Scientist: The surface our nanobody covers is a mostly helical patch on an anti-anti-sigma factor from Ilumatobacter, where hydrophobic side chains lie among arginines and aspartates.

The target sequence is: MSPLGRIRERGDGTTVVDLDGDADLGALPTLHQLLTRAVDRATNVVLVDLDGLTVLDDAALGLVIGAAAAARRRGVELRLVCTEPRRRERLADTRLDQIVPVDDRTTH

The starting binder is: QVQLQESGGGVVGPGGSLRLACAFSGRTSGILVMAWFRQTPGEERDFVAAIWWSDGSTSYGDFVEGRFTITRDNAKNTVNLQMNFLKPEDTADYYCAAYAFTSSGRLKIYWGQGTQVTVSS

Predicted complex (target, then binder):
């Protein structure tokens, strides 16, 4: 089990990255590996679930933005899951939620 | 600090074309994404198009429907938006944006001043 999260597959071609804990400077290599693996495995959609994170710093956001580009090169859509209101406001204030789609529902 | 200057806005009839340019300068080494947004009075800025700096991949807002193309011109340090088949609902102020790391490692969005596009019906 990665200290930052895990990857799981849904039966519909969706790969889900369930993040947990602190996505800060110390976690960047682990986050990069998770995102890279998820993008490489996905056939349709990558969902990056932010709701388990306590901390998401700007460097980690940069990695997520990079993963969205990598997914697009493979014809795969990367989407974020974020229901926490303050984090949603942060994404909206920078308009990042319009560049990388953000869902307000967790997947089941 | 990233500095952005838009140009190319104007008035055009329905079905017409315009090409917007965004000149960027300053601390450009931290740029991750360059983008175009648009805004009508009283509304929030809506996403139009983005180009990722790492590999040149692009994305577009749903309303674009294949009519606009974002490109990067490294020789001129510009990001351009070719807009074809313009509709009255495309009338807006168009803003260039840069998502970039500051020297202190913060991820910020930088905005240009905007350029007006008017599509008269």
């Amino acid at each position: 089990m990665s200290p930052l999260g895990r990857i799981r597959e849904r039966g519909d071609g969706t790969t889900v990255v369930d993040l947990d804990g602190d996505a800060d400077l110390g976690a960047l290599p682990t986050l990069h590996q998770l995102l890279t693996r998820a993008v490489d495995r996905a056939t349709n959609v990558v969902l990056v679930d932010l709701d388990g994170l306590t901390v998401l710093d700007d460097a980690a956001l940069g990695l997520v933005i990079g993963a969205a580009a990598a997914a697009r090169r493979r014809g795969v859509e990367l989407r974020l899951v974020c229901t926490e209101p303050r984090r949603r406001e942060r994404l909206a204030d920078t308009r990042l939620d319009q560049i990388v789609p953000v869902d307000d529902r967790t997947t089941h | 600090q990233v500095q952005l200057q838009e140009s190319g806005g104007g008035v055009v009839g329905p079905g017409g074309s315009l090409r917007l340019a965004c000149a960027f300068s300053g601390r450009t080494s931290g740029i991750l994404v360059m983008a175009w947004f648009r805004q009508t009075p009283g509304e929030e800025r809506d996403f139009v198009a983005a180009i990722w700096w790492s590999d040149g991949s692009t994305s577009y807002g749903d309303f674009v429907e294949g009519r606009f193309t974002i490109t990067r011109d490294n020789a001129k340090n510009t990001v351009n938006l070719q807009m074809n088949f313009l509709k009255p609902e495309d009338t807006a102020d168009y803003y260039c944006a840069a998502y970039a790391f500051t020297s202190s490692g913060r991820l910020k969005i930088y905005w240009g001043q905007g350029t007006q596009v008017t599509v008269s019906s």

How do they meet?

Colleague: Numbering each chain sequentially, without an antibody scheme, the binder's CDR2 lies against target I65, A69, R72, R73 and I99. CDR3 reaches target D58, A59 and the stretch around T94, while framework residues touch target R95, Q98 and I99. These structures and all the binding outcomes are predictions, with no affinity measurements behind them.

Scientist: What happens with D55S, in the binder's CDR2?

Colleague: Predicted affinity decreases. D55 rests against target R73 and forms a salt bridge with it. Serine is shorter and uncharged, so it may give up that interaction without replacing it, though this candidate has no reliable pose.

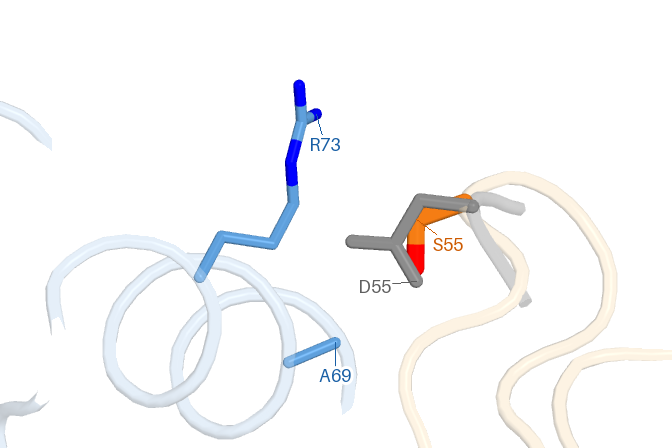
D55S near target A69 and R73, with the old side chain gray, the new one orange and target residues blue. Here and below, any dashes link polar atoms that lie close in one sampled model; the description keeps to bonds found in a majority of the models.

Scientist: And V33D, in CDR1?

Colleague: That candidate is expected to be a much weaker binder. V33 only grazes target I65 and I99, and the aspartate's placement is uncertain. A charge beside those hydrophobic residues would probably lose water without finding a partner.

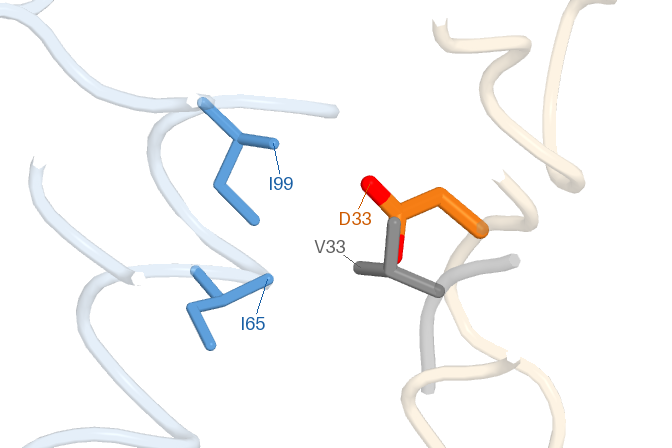
V33D beside target I65 and I99.

Scientist: What about Y99F, in CDR3?

Colleague: The swap is predicted to be harmful. Binder Y99 hydrogen-bonds to the backbone of target T94 and R95 and contacts target T94, L96 and I99. Phenylalanine cannot be placed with confidence, but it plausibly suffers from keeping the ring's bulk without the bonding hydroxyl.

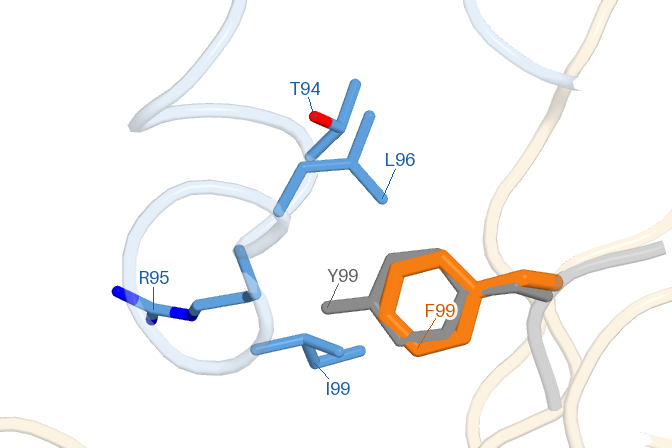
Y99F with target T94, R95, L96 and I99.

Scientist: How does W52S fare in CDR2?

Colleague: Predicted affinity decreases sharply. W52 spreads across target I65, A69, R72 and I99 and hydrogen-bonds to the backbone of I65. The new pose is unresolved, but serine is presumably too small to cover that surface.

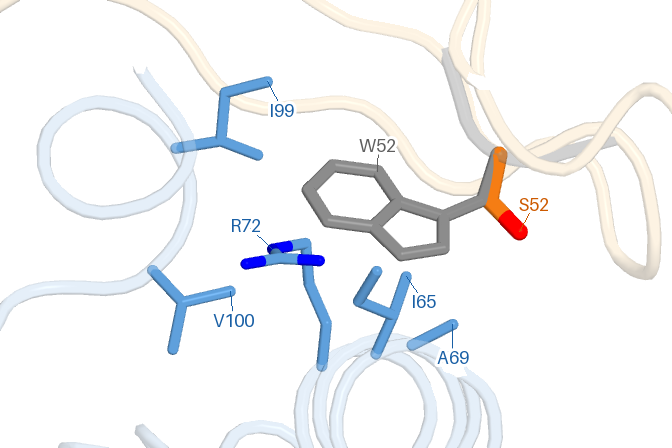
W52S laid onto the earlier design's pose, with target I65, A69, R72 and I99.

Scientist: What does Y99L do in CDR3?

Colleague: This candidate is expected to be a much stronger binder, and becomes the best design so far. Leucine keeps only the contact with target T94, giving up both of tyrosine's hydrogen bonds. Elsewhere, binder F101 gains contact with target G62, and binder F47 loses its backbone hydrogen bond to target Q98. Those contacts alone don't explain the gain; perhaps a smaller, nonaromatic side chain lets the loop settle better.

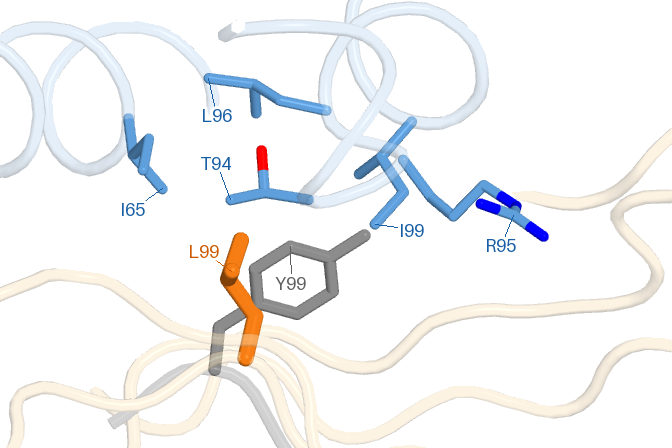
Y99L among target I65, T94, R95, L96 and I99.

Scientist: With L99 carried forward, what about I109L in CDR3?

Colleague: It is predicted to be very harmful. Both isomers touch target T94 and R95, but binder L32 loses contact with target I65. Moving the side chain's branch may shift how the binder sits, so even a conservative swap could act at a distance.

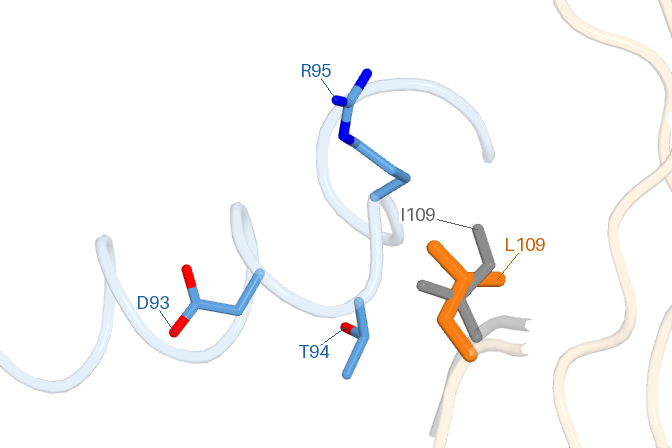
I109L next to target D93, T94 and R95.

Scientist: And S59N, in CDR2?

Colleague: Predicted affinity is about unchanged, so serine stays. S59 just brushes target R72 and I99, whereas asparagine lies against R72 and hydrogen-bonds to the backbone of I99. The new bond may merely repay the cost of taking the amide out of water.

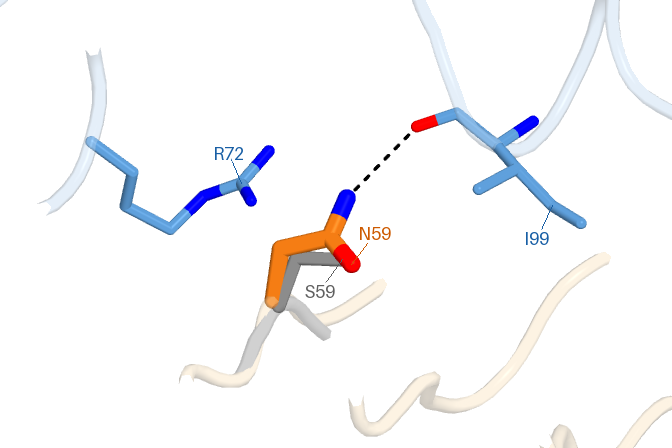
S59N alongside target R72 and I99.

Scientist: How about W52Y, in the same loop?

Colleague: Predicted affinity increases, making this the best design so far. Tryptophan contacts target I65, A69 and I99 here. Tyrosine contacts I65, A68 and A69, and lacks the hydrogen bond to the I65 backbone. Taken with the serine result, this suggests that an aromatic ring fitting against the helix's small alanines matters more than that bond.

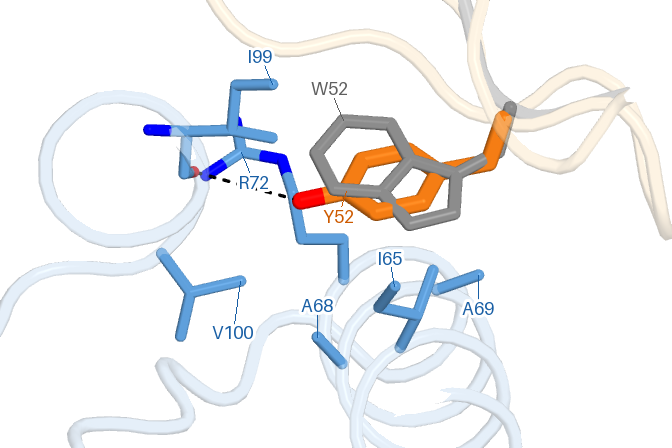
W52Y with target I65, A68, A69, R72 and I99.

Scientist: Now carrying Y52 and L99, what does F101P do in CDR3?

Colleague: A much weaker binder is expected. F101 covers target D58, A59 and G62, where the glycine leaves room for a ring to approach the helix. Proline yields no dependable pose; it removes the aromatic surface and may also distort the loop.

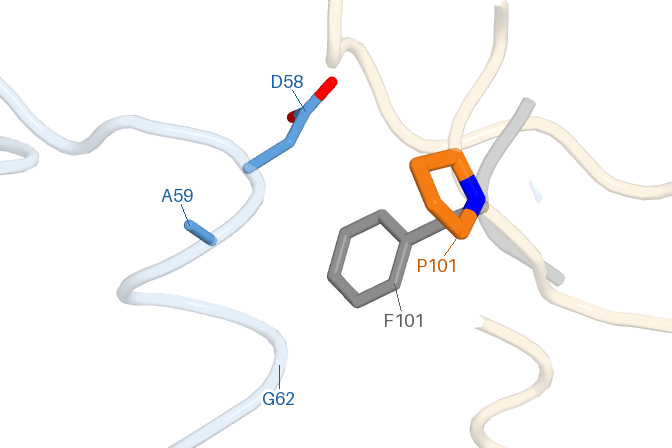
F101P near target D58, A59 and G62.

Scientist: And I109D, further along CDR3?

Colleague: Predicted affinity decreases greatly. Isoleucine touches target T94 and R95, while aspartate keeps only T94, and binder Y52 loses contact with target A68. No salt bridge appears despite the nearby arginine, so this spot seems to depend on isoleucine's particular nonpolar shape.

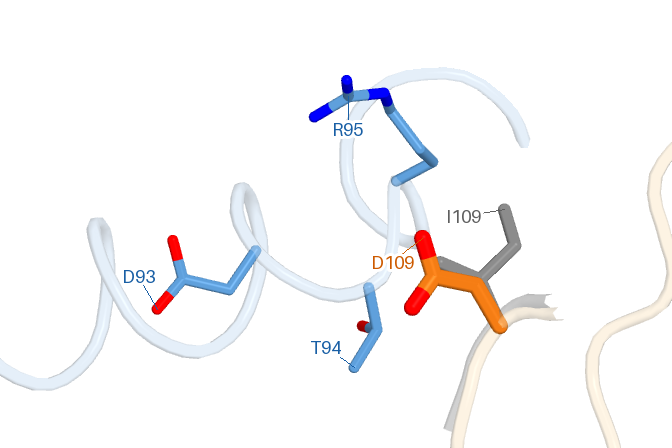
I109D beside target D93, T94 and R95.

Scientist: What comes of S59T, in CDR2?

Colleague: The swap is predicted to be helpful, and joins the best design so far. In this background serine rests on target R72, while threonine only skims target R72 and I99, and binder V33 loses contact with target I99. The contacts don't account for the improvement. Threonine's branching might steady the local backbone, but that is a guess.

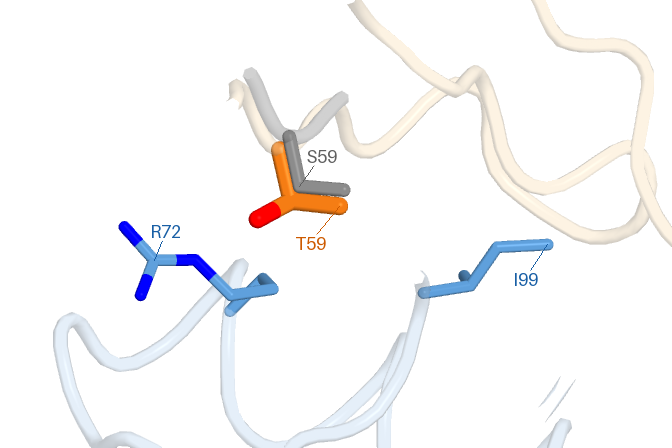
S59T next to target R72 and I99.

Scientist: With Y52, T59 and L99 in place, what about L99F in CDR3?

Colleague: That is expected to give a far weaker binder. Leucine sits against target T94, and phenylalanine again has no trustworthy placement. Both aromatic residues fare worse than leucine here, which suggests that the space suits a compact aliphatic group.

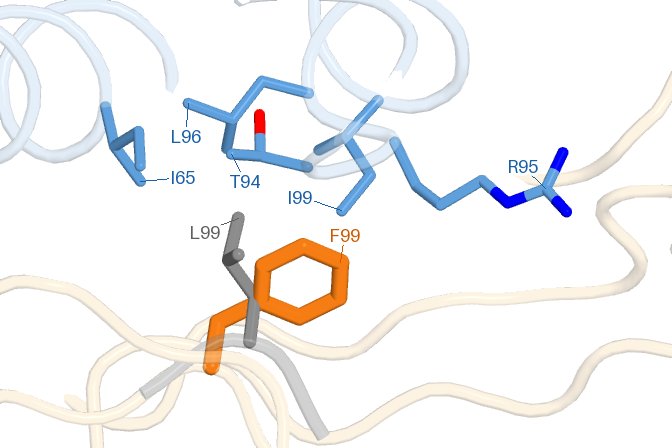
L99F among target I65, T94, R95, L96 and I99.

Scientist: How does L107R do, also in CDR3?

Colleague: It is predicted to be strongly harmful. L107 nestles against target D58 and L61, and its backbone hydrogen-bonds to D58. Arginine could in principle pair with that aspartate, but no clear pose emerges. A long, charged side chain probably replaces leucine's hydrophobic contact poorly.

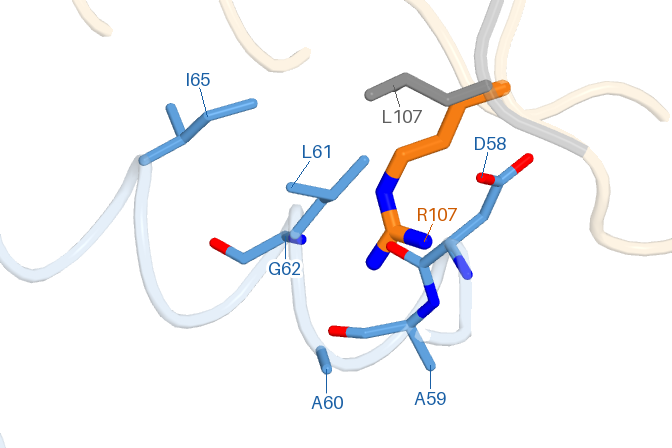
L107R laid onto the earlier design's pose, with target D58, A59, L61, G62 and I65.

Scientist: Back in CDR2, what about D55H?

Colleague: Predicted affinity decreases steeply. Histidine cannot reproduce aspartate's salt bridge to target R73 and apparently offers too little in exchange, although its own contacts are uncertain.

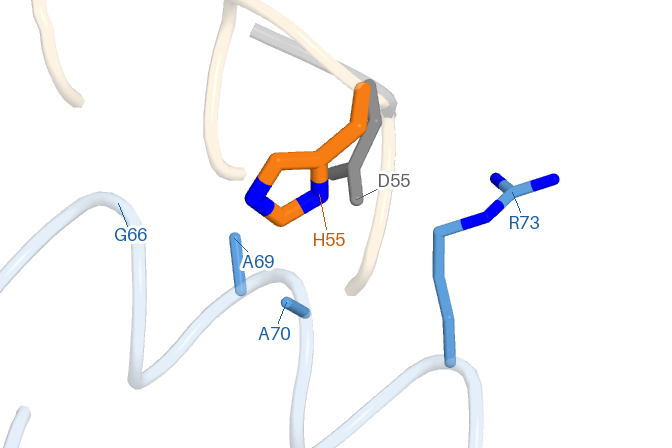
D55H superimposed on the earlier design's pose, with target G66, A69, A70 and R73.

Scientist: And L107N, in CDR3?

Colleague: This candidate is expected to be a much weaker binder. Asparagine is close to leucine in size but polar, and whether the contacts with target D58 and L61 survive is unclear. Together with arginine, it points to a need for a hydrophobic side chain here.

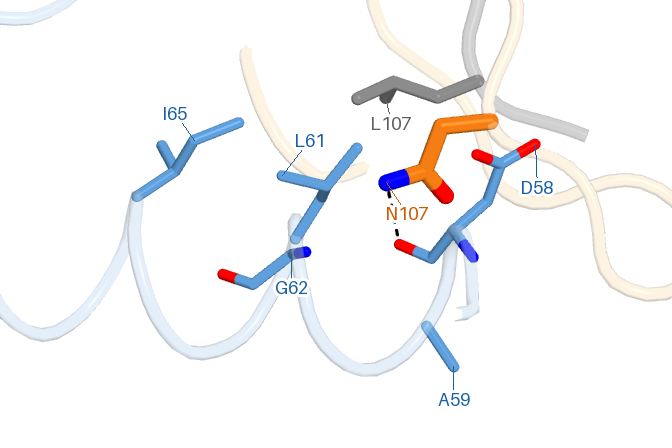
L107N near target D58, A59, L61, G62 and I65.

Scientist: What does D55N do in CDR2?

Colleague: The swap is predicted to be very harmful. Asparagine keeps roughly aspartate's shape but drops the charge that pairs with target R73. That uncompensated loss is the likely cause, though there is no firm pose to confirm it.

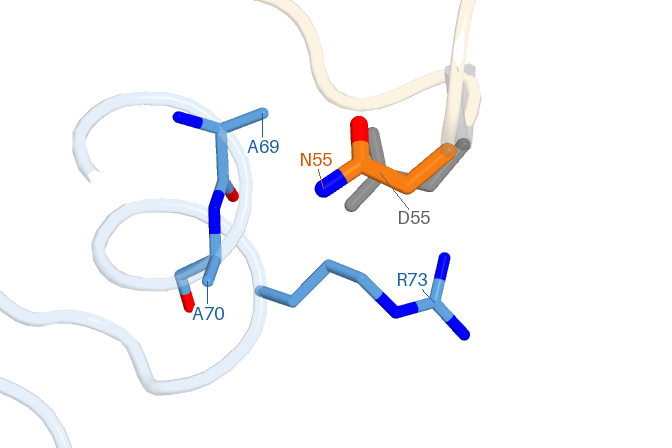
D55N laid onto the earlier design's pose, with target A69, A70 and R73.

Scientist: And D55W, at the same position?

Colleague: It is predicted to be harmless but brings no clear gain, so D55 stays. The salt bridge disappears, while tryptophan leans on target A69 and makes a backbone hydrogen bond to target R73. Negative charge therefore seems dispensable if other contacts make up for it.

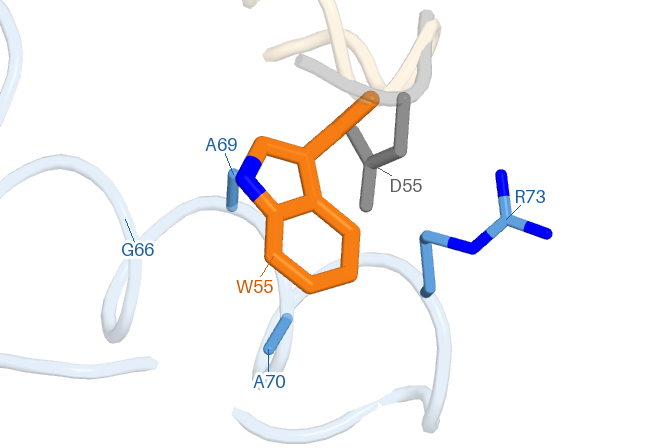
D55W with target G66, A69, A70 and R73.

Scientist: Which design is best overall?

Colleague: The one carrying W52Y, S59T and Y99L. It is expected to be a much stronger binder than the start, and its interface is predicted with confidence.

Its sequence is: QVQLQESGGGVVGPGGSLRLACAFSGRTSGILVMAWFRQTPGEERDFVAAIYWSDGSTTYGDFVEGRFTITRDNAKNTVNLQMNFLKPEDTADYYCAALAFTSSGRLKIYWGQGTQVTVSS

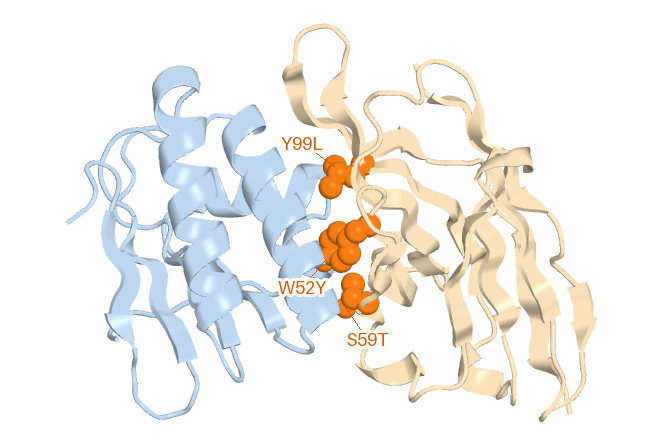
The whole final complex, with the target pale blue, the binder pale orange and the side chains changed by W52Y, S59T and Y99L as orange spheres.

Scientist: So what does this target want from a binder?

Colleague: The predictions favor closely fitting hydrophobic side chains, supported by a few polar interactions. In CDR2, that means an aromatic at 52, preferably tyrosine, over target I65, A68, A69 and I99, and threonine at 59. At 55 they favor aspartate paired with target R73, with tryptophan as a comparable alternative.

In CDR3, they favor leucine at 99 against target T94, phenylalanine at 101 over target D58, A59 and G62, leucine at 107 against target D58 and L61, and isoleucine at 109 against target T94 and R95. The modelled interface also includes binder L32 on target I65, binder S57 on target A69, and framework F37, F47 and W111 across target R95, Q98 and I99, though no swap tests those.

The predictions disfavor aspartate at binder positions 33 and 109, polar or charged residues at 107, serine at 52, proline at 101, aromatic rings at 99, and removing the charge at 55 with nothing in return. Even leucine for isoleucine at 109 is predicted to be costly, and fit appears to be a better guide on this surface than extra hydrogen bonds.